A nanobody against a WYL domain-containing protein, substitution by substitution

The starting design was a 126-residue nanobody that sat against a largely aromatic, helical face of its target, a WYL domain-containing protein from Enterobacterales. All structures and changes in binding described here were computed, not measured.

Target sequence: MLGSPSKRLEDLSLVQRDRLAYIDFRLYFFGEIGRPDLIERFGVAPAGATRDLALYREIVPHNITFDGSNKIYRIGQAFSPLF

Starting nanobody: QVQLVESGGGLVQAGGSLRLSCAVSGRTSSIYSTGWFRQAPGKEREFVATIIWSRGATLYADSVKGRFTISRDTAKNMVFLQMNSLKIEDTALYYCAVLLRPPPGGTVPHSNYDYWGQGTQVTVSS

Folding the sequences together gives this model.
């Protein structure tokens, strides 16, 4: 653990935290999330969705993996809710 | 253990509004989210909306987006579903449900909610 994940959140805007919380929930309950889910929910551009997913993975790398075969992100084996 | 009690269901004309309430009690410190599900006769239970307790982030099924609003009163441990512009197809038994945070070393993914209320009936007439 390179630092508290919740400490990393303190530097983010409320809007950024809401988008990360959505990623957190979809991974936990649905087991997966794709860029289209973020685009549809928040109206972000595709590049913005990519940045949100990358930031989530940077903060909690064990919560998320990429399934290249299906072009989708999946829940990680050691998932611990960021939120 | 978590206990859930729904209220606010009833009969309403199409286009009308209802507000459902869910009182959440018991061991609430492990709650990740509280949501609403519904089941119409002969159909499978379907997701309606959820609110993540730590930040208040919300998620809605496409069928209710823009018409329903989920909210939480943190002081009272109450969760609400405001249902506007009701349609006949919204008729269902509505359940409040709780999704707990995973226990240490818990198995993922967790695709079902952990605790459920008994439900409150919403009937929308033409």

Numbering runs sequentially along each chain and follows no antibody scheme. The binder's Tyr32 in CDR1 lay against the target's Phe25, Tyr28, Pro81 and Phe83 and hydrogen-bonded to Asp24. CDR2 covered the target's Ala21, Tyr22 and Phe25, while CDR3 reached Tyr28, Phe29 and Ile75. Each variant was built on the best design so far, called the reference, and compared with it.

S54L/L59A, both in CDR2, left the nanobody a weaker predicted binder. Ser54 had hydrogen-bonded to the backbone of the target's Phe83, and Leu59 had rested on its Tyr22 and Phe25. Leucine has no hydroxyl and alanine covers little of an aromatic ring, so either change could have hurt. The variant could not be placed reliably, and the starting design remained the reference.

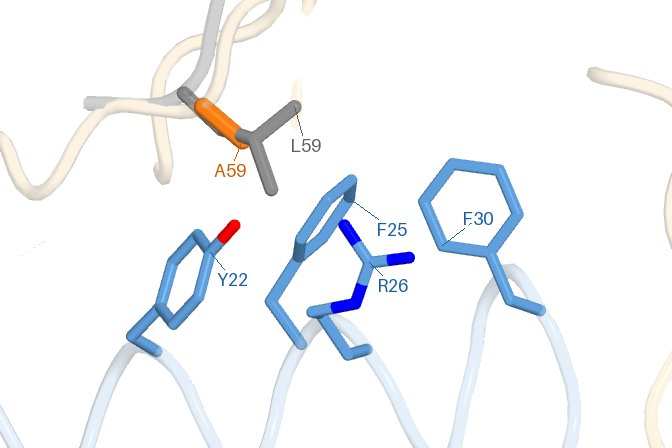
L59A near the target's Tyr22, Phe25, Arg26 and Phe30, with the old side chain gray, the new one orange and target residues blue. Throughout, dashed lines are the polar contacts of just the one model drawn; the text counts only contacts that most of the models share.

V108L in CDR3 came out as a loss for predicted complex formation. Val108 had only grazed the target's Ile75, and the leucine variant gave no trustworthy binding mode. So marginal a contact does not explain the result.

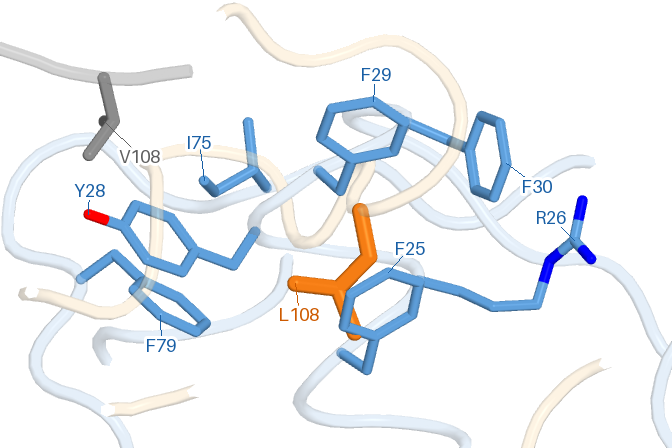
V108L laid onto the earlier design's pose, near the target's Tyr28, Phe29 and Ile75.

Y32W/N112A made modelled binding weaker, again without a dependable pose. Tyr32 had hydrogen-bonded to the target's Asp24 and Phe25 backbone from within a cluster of rings, whereas Asn112 in CDR3 had only brushed Phe29. A bulkier indole lacking the hydroxyl seems the likelier culprit, but the two were not separated.

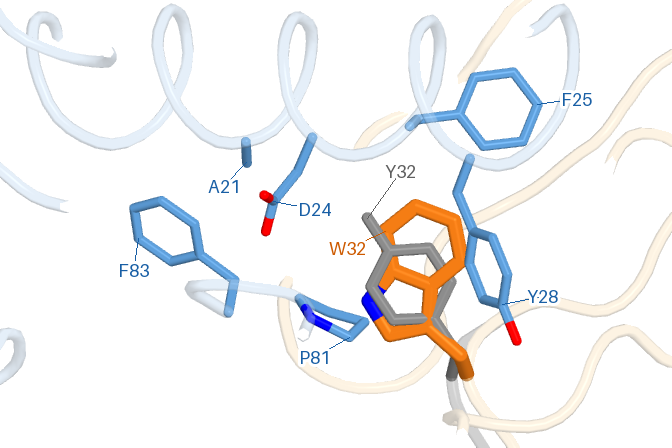
Y32W among the target's Asp24, Phe25, Tyr28, Pro81 and Phe83.

R55F/H110P was predicted to strengthen binding and became the reference. In CDR2, Arg55 had touched the target's Phe83 but held its positive charge near Arg17. Phe55 removed that pairing and lay against Arg17, Asp18, Ala21 and Phe83. In CDR3, Pro110 gave up the histidine's backbone hydrogen bond with the target's Tyr28, as proline has no amide hydrogen to donate, but contacted both Tyr28 and Phe29. Less repulsion and more nonpolar contact plausibly helped, though the credit belongs to the pair.

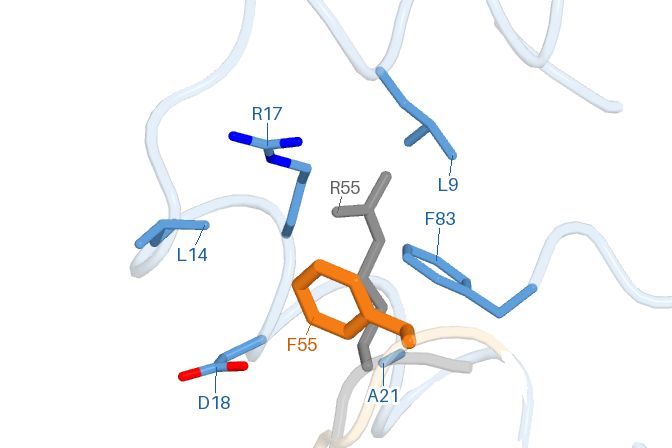
R55F beside the target's Arg17, Asp18, Ala21 and Phe83.

S33D in CDR1 rendered the binder much less potent in the prediction. Ser33 had just reached the target's Phe25, and Asp33 pressed against it. The closer contact probably came at the price of stripping water from a carboxylate, which a phenyl ring cannot repay.

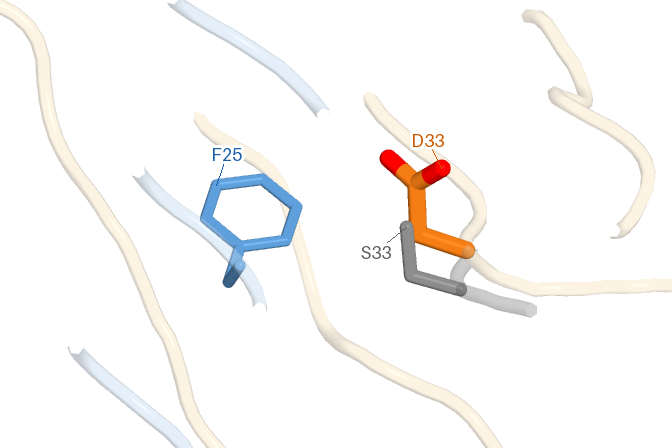
S33D next to the target's Phe25.

Y32F left a far weaker binder in the model. The ring still met the target's Phe25, Tyr28, Pro81 and Phe83, but the hydrogen bonds to Asp24 and the Phe25 backbone disappeared. Elsewhere, the binder's Pro110 left Tyr28 and Val108 settled on Ile75. Since only a hydroxyl was removed, that group evidently mattered in this reference, perhaps by holding the ring in position.

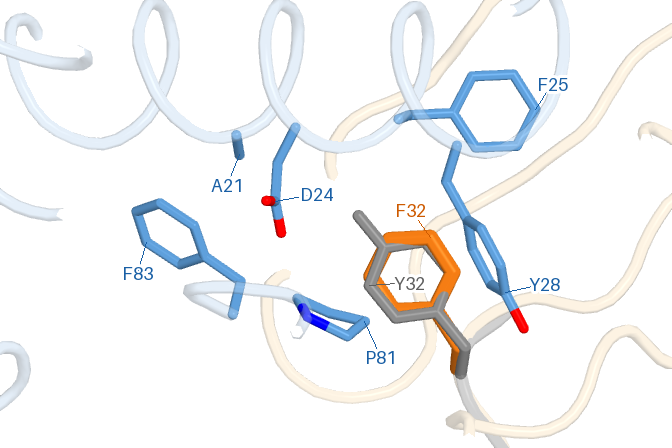
Y32F with the target's Asp24, Phe25, Tyr28 and Phe83.

F55L/Y113I brought a large loss in computed complex formation. Leu55 kept only the target's Phe83, abandoning Arg17, Asp18 and Ala21, while Ile113 in CDR3 still met Phe29 as the tyrosine had. The binder's Tyr32 also lost its bond to the Phe25 backbone and Pro110 left Tyr28, although Val108 gained Ile75 and Phe79. The contacts point toward leucine's shorter reach without isolating it.

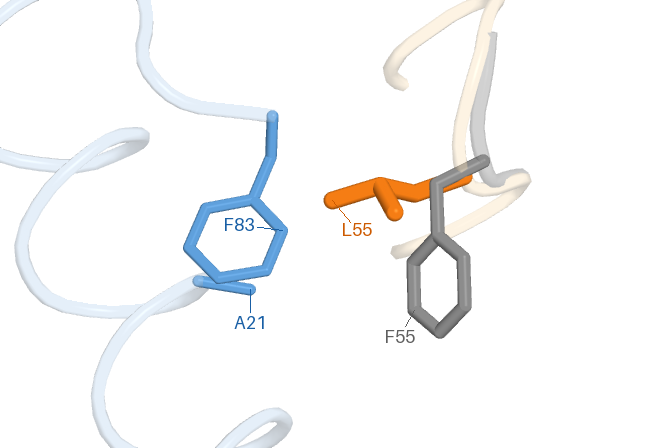
F55L near the target's Ala21 and Phe83, with the old binder laid onto the new pose.

S54Y made predicted binding weaker. The serine's hydrogen bond to the backbone of the target's Phe83 vanished, and Tyr54 found no lasting partner. The binder's Val108 picked up Ile75, apparently too little to compensate. Together with the earlier leucine variant, this suggested that a large side chain has little to offer at position 54.

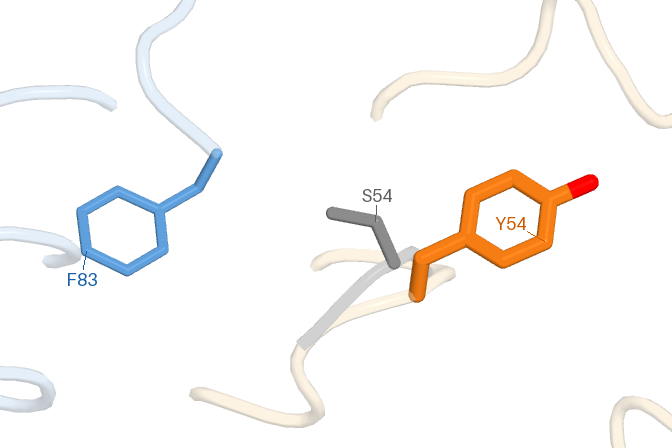
S54Y beside the target's Phe83.

I52A/G56S, both in CDR2, was expected to strengthen binding and took over as the reference, keeping R55F/H110P. Ile52 had been resting on the target's Ala21; Ala52 met Phe25 instead, and Ser56 stayed clear of the target, as the glycine had. The binder's Phe55 and Ala57 also gained Phe25, and Thr50 gained Phe29. Meanwhile Phe55 left the target's Arg17, and the Tyr32 and Ser54 bonds to the target backbone were lost. My reading is that less bulk let the loop close around Phe25, though Ser56 may have helped shape it.

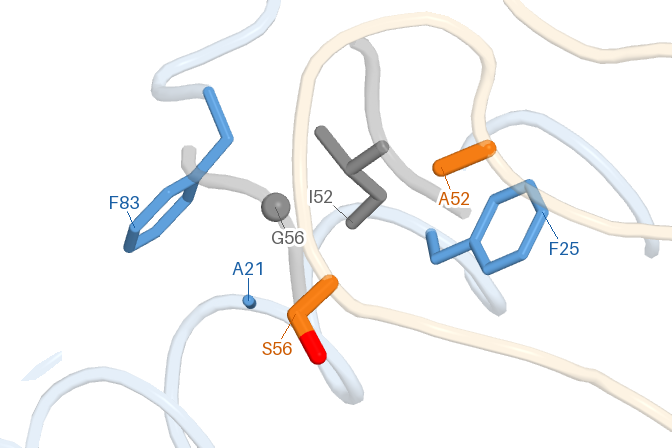
I52A and G56S near the target's Ala21, Phe25 and Phe83.

V108Q rendered the binder more potent by prediction and was carried forward into the new reference. Valine had skimmed the target's Ile75 and Gln77, whereas Gln108 lay against Gly31 and Ile75. The binder's Tyr32 and Ser33 gained the target's Phe29, while Phe47 lost it and Tyr32 lost its bond to Asp24. One like-charge pairing, binder Asp62 with target Glu40, gave way to another, binder Lys65 with target Arg26. Leucine had fared worse here in the starting design, so an unbranched chain with a polar tip may suit this edge better than extra hydrophobic bulk.

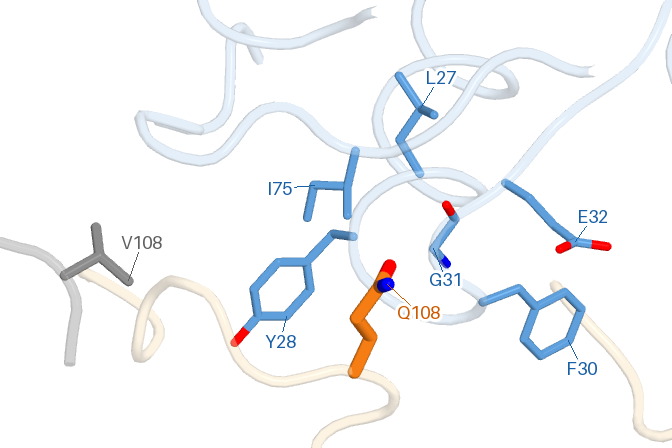
V108Q near the target's Gly31 and Ile75, with the old binder laid onto the new pose.

I51Y/L59I in CDR2 left the nanobody a much weaker predicted binder. Position 51 hardly reached the target's Phe25 with either side chain. Leu59 had by now spanned the target's Tyr22, Phe25, Arg26, Phe29 and Phe30, and isoleucine kept all but Phe29. The pose moved, taking the binder's Tyr32 and Ser33 off Phe29 and Phe55 off Phe25. Either isoleucine's branching near the backbone or the bulk of Tyr51 could have caused this.

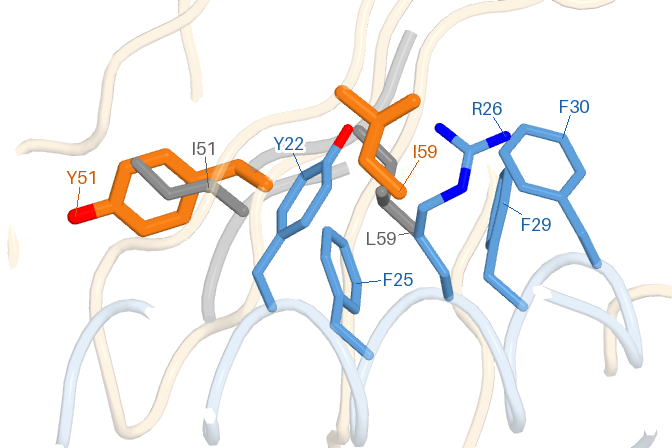
L59I and I51Y near the target's Tyr22, Phe25, Arg26, Phe29 and Phe30.

R101Y/Q108S in CDR3 made about no difference to modelled complex formation, so the reference stood. Tyr101 lost the arginine's hydrogen bond to the backbone of the target's Phe83, and Ser108 fell short of Gly31 and Ile75. The binder's Tyr32 and Pro110 left Tyr28, and Ser33 left Phe29. However, its Pro109 and Tyr113 gained Phe29 and Asn112 hydrogen-bonded to Tyr28, which may have offset the losses.

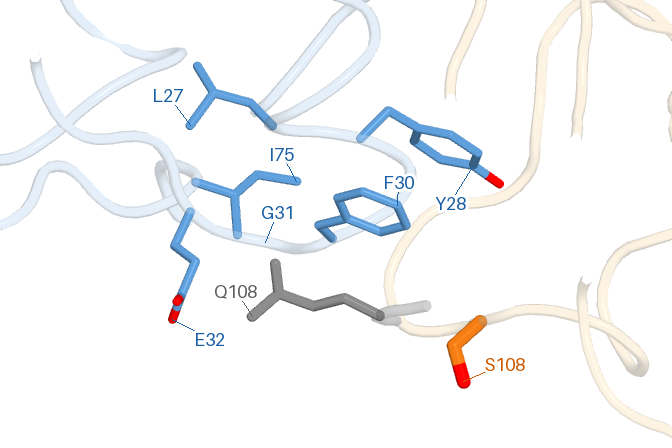
Q108S near the target's Gly31 and Ile75.

F55L/T107V made computed binding far weaker. Leu55 again held only the target's Phe83, this time giving up Ala21 and Phe25. In CDR3, Val107 met the target's Ile75, where threonine had only grazed Tyr28. The binder's Pro103 left Tyr28 and Pro81, and Pro104 lost its backbone bond to Tyr28, although Pro102 gained Tyr28 and Tyr113 gained Phe29. The repeat cast suspicion on Leu55, but the rearranged CDR3 could also have contributed.

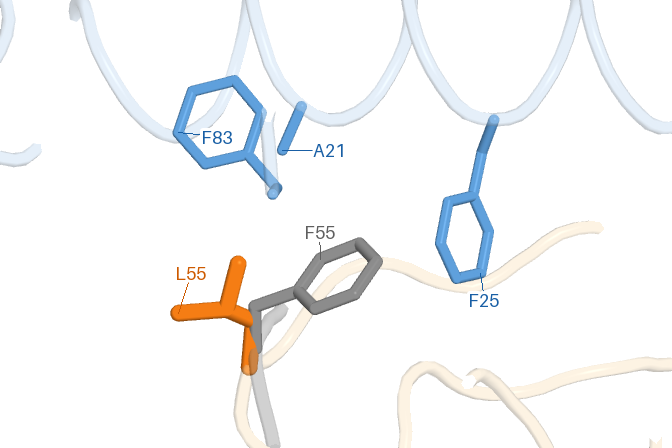
F55L with the target's Ala21, Phe25 and Phe83.

F55D/P103S was predicted to weaken binding greatly, and no credible complex emerged. Phe55 had bridged the target's Ala21, Phe25 and Phe83, and Pro103 in CDR3 had lain on its Tyr28 and Pro81. Both substitutions put small polar groups where rings had covered nonpolar surface, so either could account for the loss.

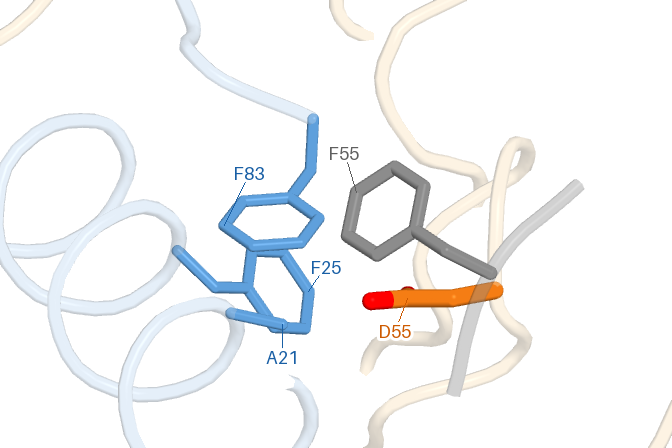
F55D with the target's Ala21, Phe25 and Phe83.

T58V/L59D in CDR2 rendered the binder far less potent in the calculation, with no reliable pose. Thr58 had made only glancing contact with the target's Tyr22 and Phe25, while Leu59 had sat among its aromatic rings. A carboxylate there is the more probable problem, even with the target's Arg26 nearby, although it was not tested alone.

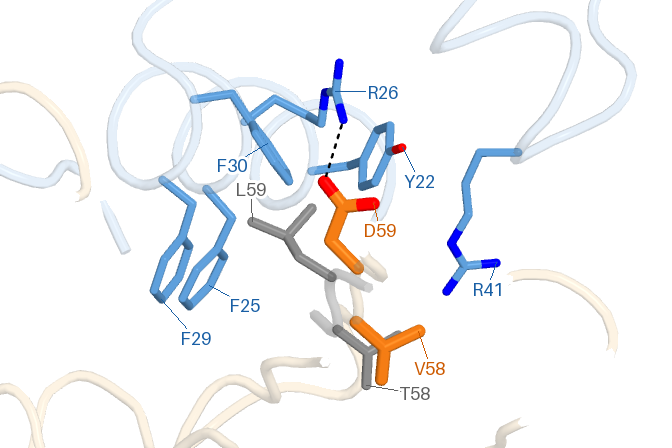
L59D and T58V near the target's Tyr22, Phe25, Arg26, Phe29 and Phe30.

F55P left a much weaker binder in the prediction. Proline kept the target's Phe83 but lost Ala21 and Phe25, and the nanobody shifted. Its Tyr32 regained the bond to Asp24 and Leu100 bonded to Tyr28, but Tyr32 and Ser33 came off Phe29. This single substitution supported the value of the phenyl ring, with the caveat that proline also constrains the backbone.

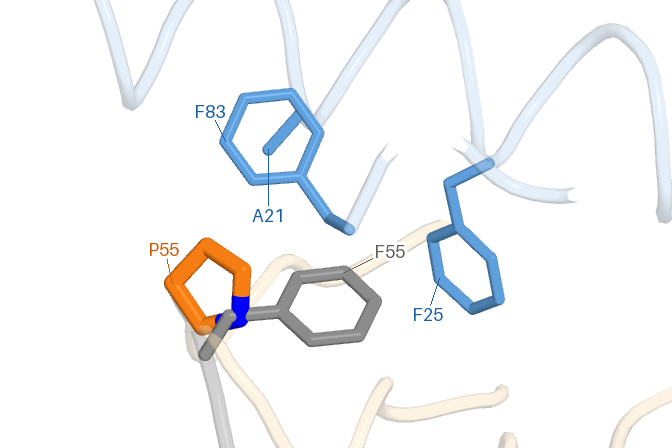
F55P with the target's Ala21, Phe25 and Phe83.

The best design overall was the reference carrying I52A/R55F/G56S/V108Q/H110P. Its interface was confidently modelled, and it was predicted to bind far better than the starting nanobody.

Final nanobody: QVQLVESGGGLVQAGGSLRLSCAVSGRTSSIYSTGWFRQAPGKEREFVATIAWSFSATLYADSVKGRFTISRDTAKNMVFLQMNSLKIEDTALYYCAVLLRPPPGGTQPPSNYDYWGQGTQVTVSS

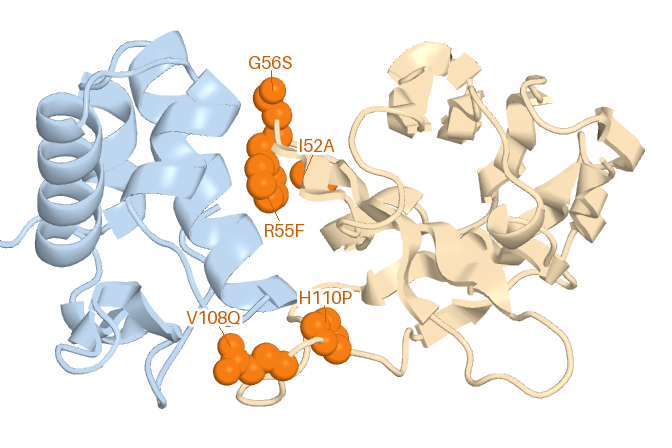
The whole final complex, with the target pale blue, the binder pale orange and side chains that differ from the start as orange spheres.

For this target, the predictions favor close, uncharged coverage of its Phe25, Tyr28 and Phe29. On the binder, that meant tyrosine at 32, phenylalanine at 55 bridging the target's Ala21, Phe25 and Phe83, and leucine at 59 reaching from Tyr22 to Phe30, although Leu59 was only ever changed in pairs. Small residues suited binder positions 33, 52 and 54, with Ala52 tested only alongside Ser56. In CDR3, prolines at 103 and 110 covered the target's Tyr28, and glutamine at 108 did better than valine beside Gly31 and Ile75, though it was dispensable in one paired variant.

The predictions argue against aspartate facing the aromatic patch, bulk at binder position 54, and replacing Tyr32 or Phe55, even with similar hydrophobic residues. A positive charge near the target's Arg17 is probably best avoided too. Several hydrogen bonds were lost along the way while predicted binding improved, so the fit around the target's rings appeared to matter more than keeping every polar contact.